# Shaping a nanobody against a ribonuclease P protein

The target is the ribonuclease P protein component from a Flavobacteriales bacterium: MFSFHKQERLNNKKRINKLFRSGKFFSQEPFQIYWLETKQEKNIIELLVSVPKKNIKFAVNRNIIKRMVKEAYRLNKKALQEQVNREKKSFSVAIIYMNNKIPSYLYVEKKIKLILERFTTII

The starting binder is a 125-residue nanobody: QVQLVETGGGLVQTGGSLRLSCKASGRNFRVVWMGWFRQAPGKERDFVAKIIWPIDMITYADSVKGRFTISRDNASNMVYLLMNNLKPEDTAVYYCAARVVIRTSGGEEVLEEYWGQGTQVTVSS

Here is the predicted structure of the unmutated complex.
Amino acid sequence: MFSFHKQERLNNKKRINKLFRSGKFFSQEPFQIYWLETKQEKNIIELLVSVPKKNIKFAVNRNIIKRMVKEAYRLNKKALQEQVNREKKSFSVAIIYMNNKIPSYLYVEKKIKLILERFTTII
Amino acid sequence: QVQLVETGGGLVQTGGSLRLSCKASGRNFRVVWMGWFRQAPGKERDFVAKIIWPIDMITYADSVKGRFTISRDNASNMVYLLMNNLKPEDTAVYYCAARVVIRTSGGEEVLEEYWGQGTQVTVSS
Repeated sequence: MFSFHKQERLNNKKRINKLFRSGKFFSQEPFQIYWLETKQEKNIIELLVSVPKKNIKFAVNRNIIKRMVKEAYRLNKKALQEQVNREKKSFSVAIIYMNNKIPSYLYVEKKIKLILERFTTII
Repeated sequence: QVQLVETGGGLVQTGGSLRLSCKASGRNFRVVWMGWFRQAPGKERDFVAKIIWPIDMITYADSVKGRFTISRDNASNMVYLLMNNLKPEDTAVYYCAARVVIRTSGGEEVLEEYWGQGTQVTVSS
């Protein structure tokens, strides 16, 4: 069963600030990924998806892209989530869309799969 | 490399205002965050305000909330700090700081942190 619960959403201002202040980074075009291991009771990945206004002007289009990324994450996160559970780790993650065009879902899912595969090897 | 240059410090009376400016300059970089920190004599450097570029998030220290306003100009990689209703306890050296992504000649992207030399702000009675 594929899900994306509220506890998987990174919305805590203190944790967001620490992620960008001290977190690590890699690129997977068209995305940039910031990530930081956190100390939490649950073995969880908290995810923030951002589509900056400077890249995509209209809010309706930014929301479309955010939903594509979240859907791709929801459908493909299982192996990563199982690894995080086994290793008893927690993370804050931000995925930032860097292009100025609306992508297809197929393209987004391909890139999210690569991001998640890469993340499993670097944590 | 990236260089941060602060301007706008000086002497003001209690209740006065100042506007600090900081420009980040260099080649092949993108700002992750820019902000302001301050260090009073004999004290540790304290956070004042910052903007996280990719998510448009502004954060202030509690001690300046409602009195200071941070803003930016994306085209010029400038950050500003408008300081209103200044108090003697705001006296400090104010530092601009930034974390940036730099694209190397080999095409690799790395994170680096830069600090300005600081500008003195003095608030008198």

The site pairs a target helix, bearing K13, I16, N17, F20 and R21, with strands bearing F25, S27, Q32, Y34, S50 and I96. Numbering is sequential along each chain, with no antibody scheme. All structures and binding changes here are computed, and none is confirmed by measurement. Each design modifies the best so far, called the working design.

## The strand face and the neighboring helix

Binder E109, in CDR3, rests on target F25 and hydrogen-bonds to target S27. Does E109L weaken the interaction? No, the predicted interaction tightens, and E109L joins the working design. Leucine gives up the hydrogen bond but stays against F25, whose aromatic ring probably prefers a nonpolar neighbor to a charged one.

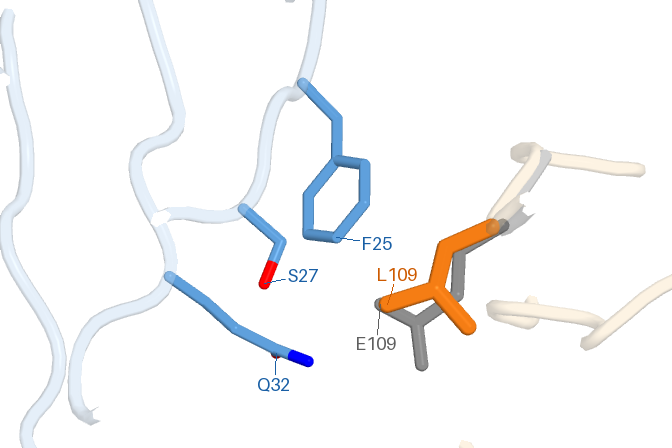
E109L, with the old side chain in gray, the new one in orange, and target F25, S27 and Q32 in blue. In every panel, a dashed line is a polar contact in that particular model; only those that persist from model to model count as bonds in the text.

In CDR2, binder I52 touches target F20, and binder T59 hydrogen-bonds to target N17. Is I52V + T59V a gain or a loss? A predicted loss, so neither is kept. V52 still reaches F20, but V59 only grazes the helix, and binder W33 loses its hydrogen bond to the F20 backbone. The missing threonine hydroxyl may matter, though either substitution could be responsible.

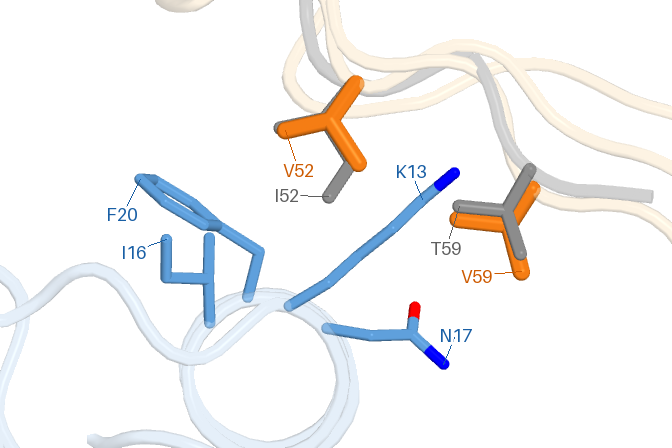
I52V + T59V with target K13, I16, N17 and F20.

Binder R30 hydrogen-bonds to target Q32, while binder V101 lies against target F25. Does R30Y + V101F lose or gain affinity? It loses a great deal of predicted affinity and is dropped. Y30 finds no lasting partner, F101 touches both F25 and Q32, and binder W33 again loses its backbone bond. Two larger rings may be hard to accommodate.

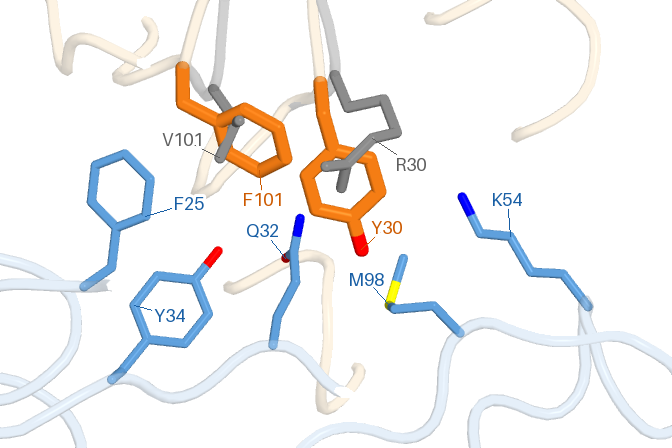
R30Y + V101F with target F25, Q32, Y34, K54 and M98.

Binder P54 sits against target I96 and makes a backbone hydrogen bond to target S50. Is it true that P54G binds less well than the working design? True, in the prediction, so proline stays. Glycine preserves the bond but loses I96. Removing the ring probably costs nonpolar packing and may loosen CDR2.

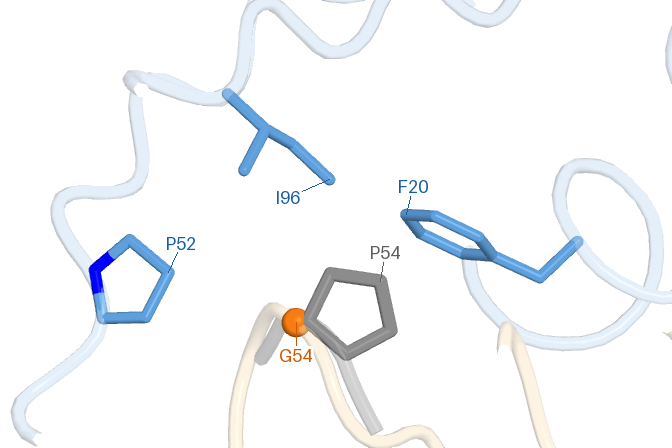
P54G with target F20, P52 and I96.

Binder L111 leans on target F25 and Y34. Does L111D compromise binding? Yes, predicted binding suffers, and the design is set aside. Aspartate makes no steady contact here, and binder R99 parts from target S22. Losing touch with both aromatic rings is a plausible cost in this model.

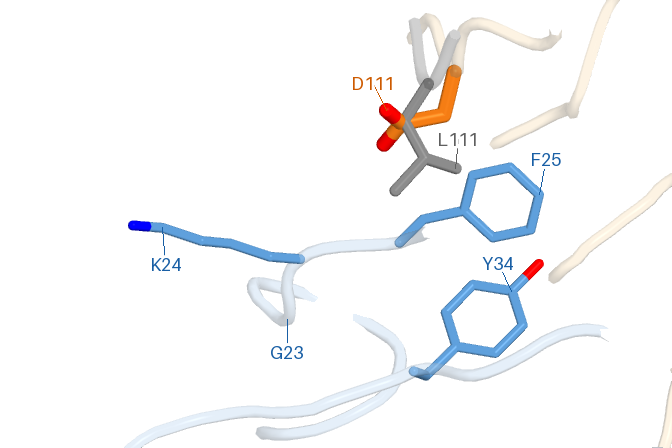
L111D with target G23, K24, F25 and Y34.

## CDR1 and the flanks of the site

Binder R30, in CDR1, still hydrogen-bonds to target Q32. What does R30S do to affinity? Predicted affinity increases, and R30S is carried forward. Serine has no stable contact with the target, so the bond seems dispensable, but the contacts do not explain the gain.

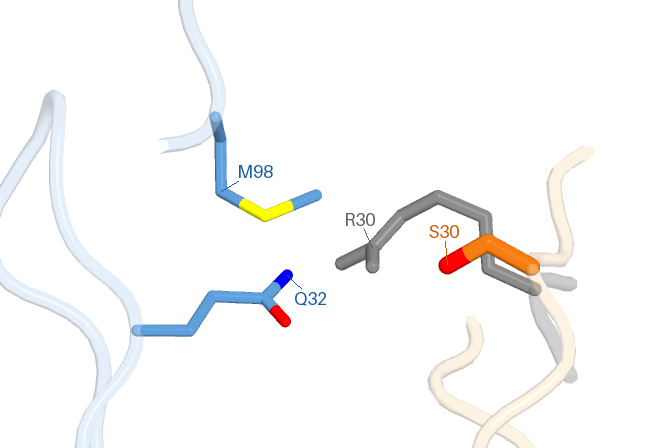
R30S with target Q32 and M98.

Binder M57 touches target I16, while binder E112 has no regular partner. Does M57L + E112S weaken the interaction? Yes, the modelled interaction weakens, and the pair is discarded. L57 meets target K13 and I16, S112 remains unengaged, and binder K50 now lies near target R21. Repulsion between those positive charges may contribute.

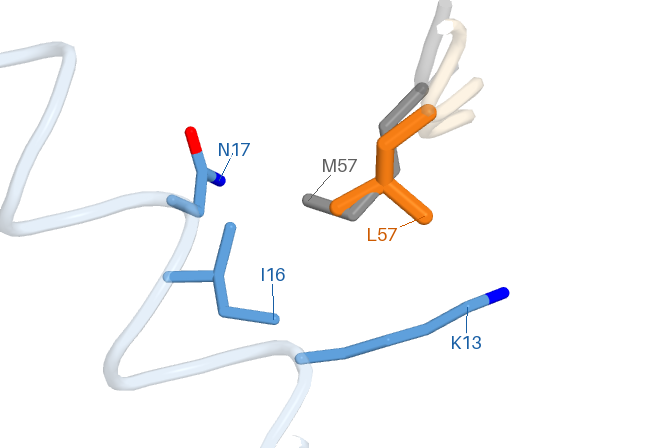
M57L with target K13, I16 and N17.

Binder L109 rests on target F25, and binder E113 just brushes target R21. Is L109V + E113W a gain or a loss? A computed loss, leaving the working design as it is. V109 touches target F25 and S27, W113 lies against R21, and binder I52 loses target N17. Other contacts appear too, so the cause is unclear.

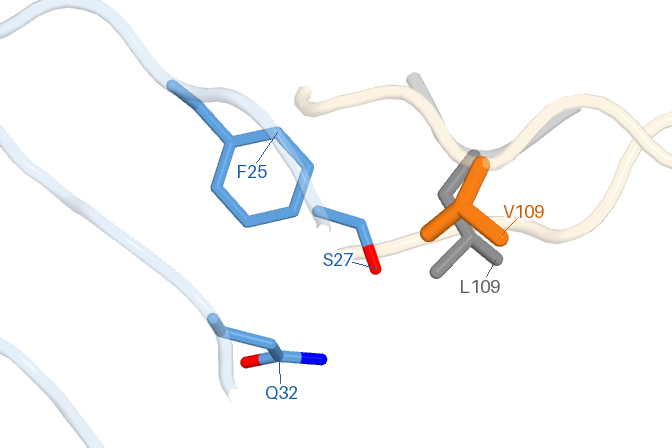
L109V with target F25, S27 and Q32.

## The CDR2 core and the length of CDR3

Binder I52 contacts target N17 and F20, while binder P54 engages target S50 and I96. Does I52R + P54A lose or gain affinity? Predicted affinity falls sharply, and both are dropped. The binder cannot be placed reliably, so its new contacts are unknown. A long, charged arginine may fit poorly beside F20, but its effect cannot be separated from alanine's.

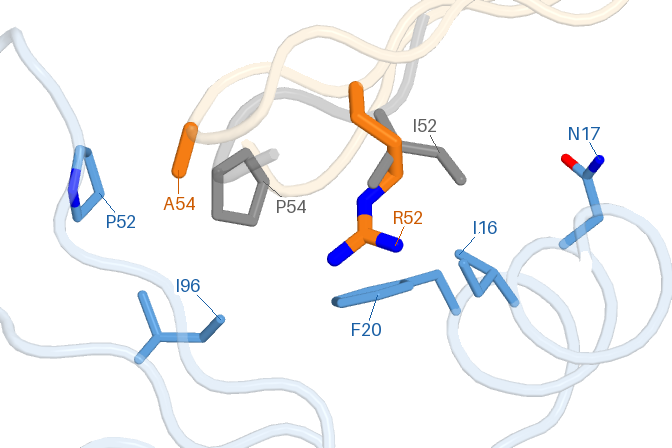
I52R + P54A laid onto the earlier design's pose, with target I16, N17, F20, P52 and I96.

Binder T104, in CDR3, makes no lasting target contact. Is it true that T104L binds less well? False: it is predicted to bind about as well, and threonine stays. Leucine finds no partner either, suggesting that this position lies outside the interface.

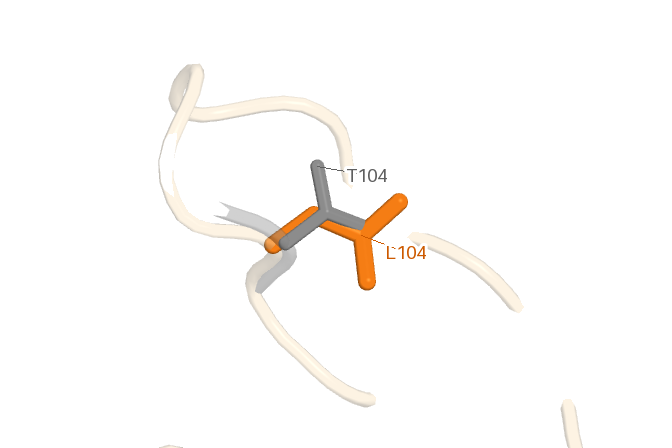
T104L, with no target residue close enough to draw.

Binder L111 still touches target F25 and Y34. Does L111D compromise binding now that R30S is present? No, it roughly matches the working design in the prediction, though it is not adopted. This time aspartate stays against F25, while binder R99 gains Y34 and loses its bond to the target R21 backbone. That packing may explain why the earlier penalty disappears.

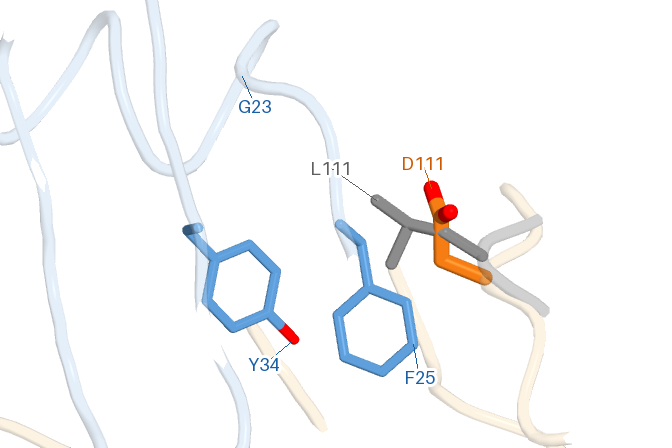
L111D with target G23, F25 and Y34.

## The end of the helix and target Y34

Binder V32 touches target Y34, and binder L109 touches target F25. How does V32W + L109Y affect affinity? Computed affinity decreases steeply, and neither is kept. W32 contacts target F20 and Y34, and Y109 contacts target F25 and S27, but binder R99 loses its bonds to the backbone of target F20 and G23. The added bulk may displace that arginine.

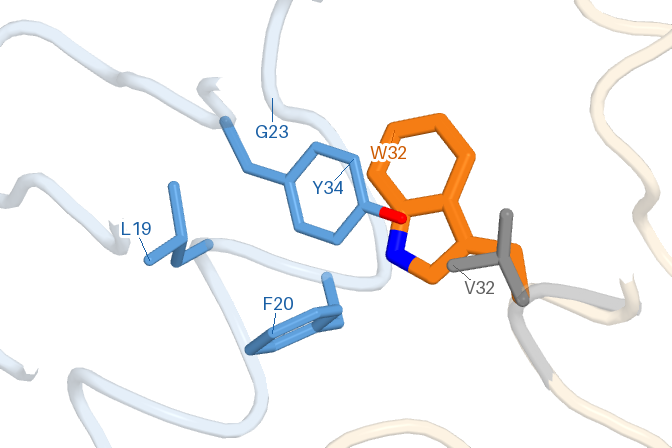
V32W with target L19, F20, G23 and Y34.

Binder R99 hydrogen-bonds to the backbone of target F20, R21 and G23 and lies against target S22. Does R99Y weaken the interaction? Yes, the predicted weakening is large, and arginine stays. No dependable bound arrangement emerges. Arginine can donate hydrogen bonds to the carbonyls exposed at the end of a helix, a role tyrosine probably cannot fill.

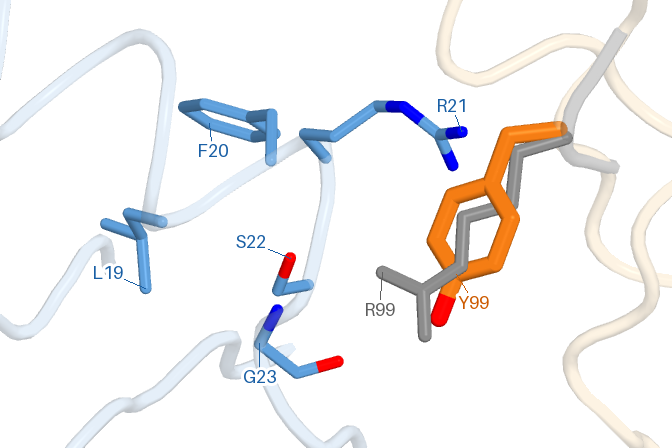
R99Y laid onto the earlier design's pose, with target L19, F20, R21, S22 and G23.

## CDR2 across the strands and helix

Binder P54 meets target S50 and I96, while binder E113 skims target R21. Is P54Y + E113D a gain or a loss? Seemingly neither: it is a predicted wash and is not adopted. Y54 keeps proline's contacts, hydrogen-bonds to target Q32 and reaches target Y34, P52 and M98, while D113 has no steady partner. Losses elsewhere may offset this, since binder I55 leaves target F20 and binder R99 loses its bond to target G23.

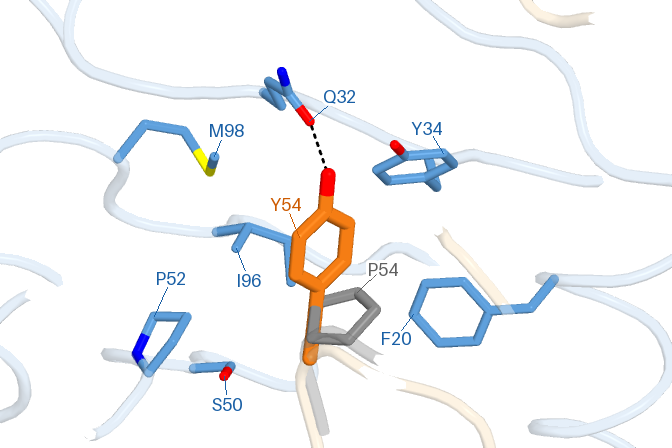
P54Y with target F20, Q32, Y34, S50, P52, I96 and M98.

Binder P54 has the same partners as before, and binder L111 rests on target F25 and Y34. Does P54L + L111D lose or gain affinity? It gains predicted affinity, and both enter the working design. L54 keeps target S50 and I96 and adds Y34. D111 holds on to F25, and binder R99 again trades its target R21 bond for Y34 contact. Because L111D alone is neutral on this background, leucine's longer nonpolar reach at 54 is the likely source of the gain, although the two may cooperate.

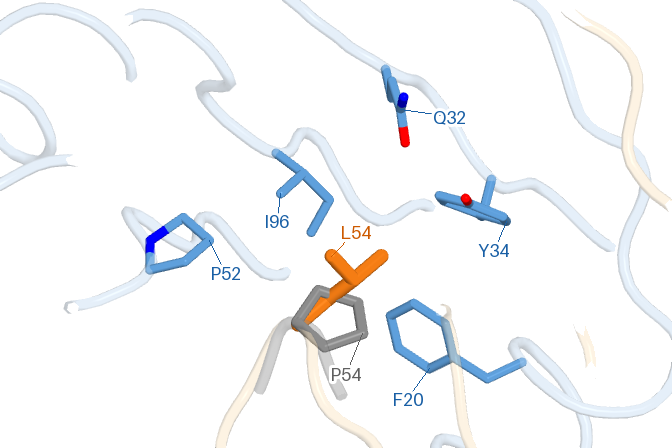
P54L with target F20, Q32, Y34, P52 and I96.

Binder M57 lies against target K13 and I16, while binder R99 bonds to the backbone of target F20 and G23 and touches target Y34. Is it true that M57L + R99L binds less well? True, as modelled, so both are rejected. The binder shifts, putting L57 on target F20 and L99 on target F25, and binder W33 loses its hold on F20. Leucine cannot replace arginine's hydrogen bonds, which may allow the slip.

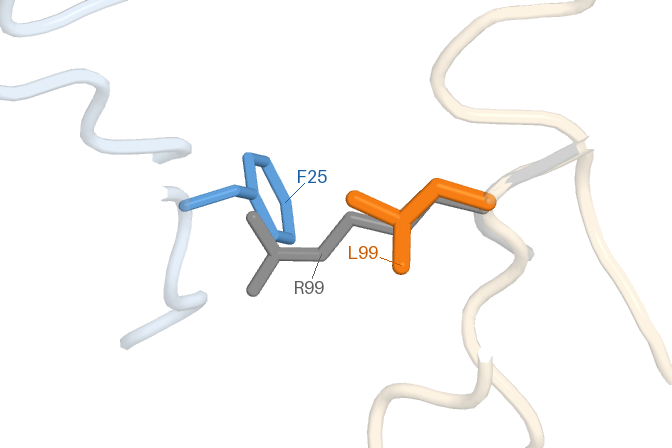
R99L with target F25, the old binder laid onto the new pose.

Binder M57 still touches target K13 and I16, and binder T104 remains unengaged. Does M57F + T104L compromise binding? Yes, predicted binding worsens, and neither is kept. F57 touches the same residues as methionine, and L104 has no steady contact. T104L is neutral on an earlier background, which points to the rigid ring at 57, though the contacts show no cause.

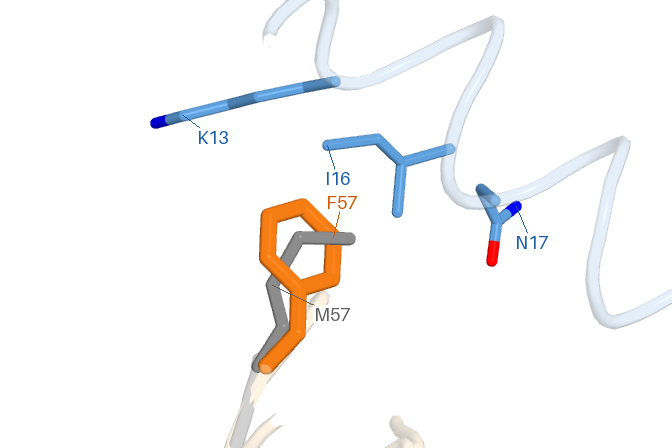
M57F with target K13, I16 and N17.

## The whole interface

The best design carries R30S + P54L + E109L + L111D. It is predicted to bind far better than the starting nanobody, with a confidently modelled interface.

Its sequence is: QVQLVETGGGLVQTGGSLRLSCKASGRNFSVVWMGWFRQAPGKERDFVAKIIWLIDMITYADSVKGRFTISRDNASNMVYLLMNNLKPEDTAVYYCAARVVIRTSGGELVDEEYWGQGTQVTVSS

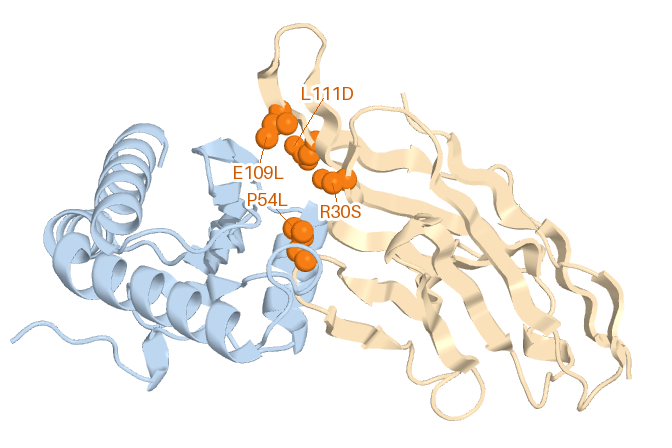
The final complex, with the target in pale blue, the binder in pale orange, and side chains that differ from the start as orange spheres.

The predictions favor nonpolar packing held in place by a few polar contacts. Binder V32, W33, I52 and I55 gather around target F20, and binder V101 and L109 cover target F25. Leucine at binder 54 bridges target Y34 and I96 while its backbone bonds to target S50. Along the helix, the favored binder keeps flexible methionine at 57, threonine at 59 to bond with target N17, and especially arginine at 99 to grip the backbone.

Elsewhere on the binder, the predictions prefer serine to arginine at 30, are indifferent to leucine at 104, and tolerate aspartate at 111 in designs where it stays against target F25. They disfavor glycine at 54 and replacing R99. With less certainty, because these substitutions come in pairs, they also argue against a charge at 52 and bulky aromatic rings at 32, 57 or 101.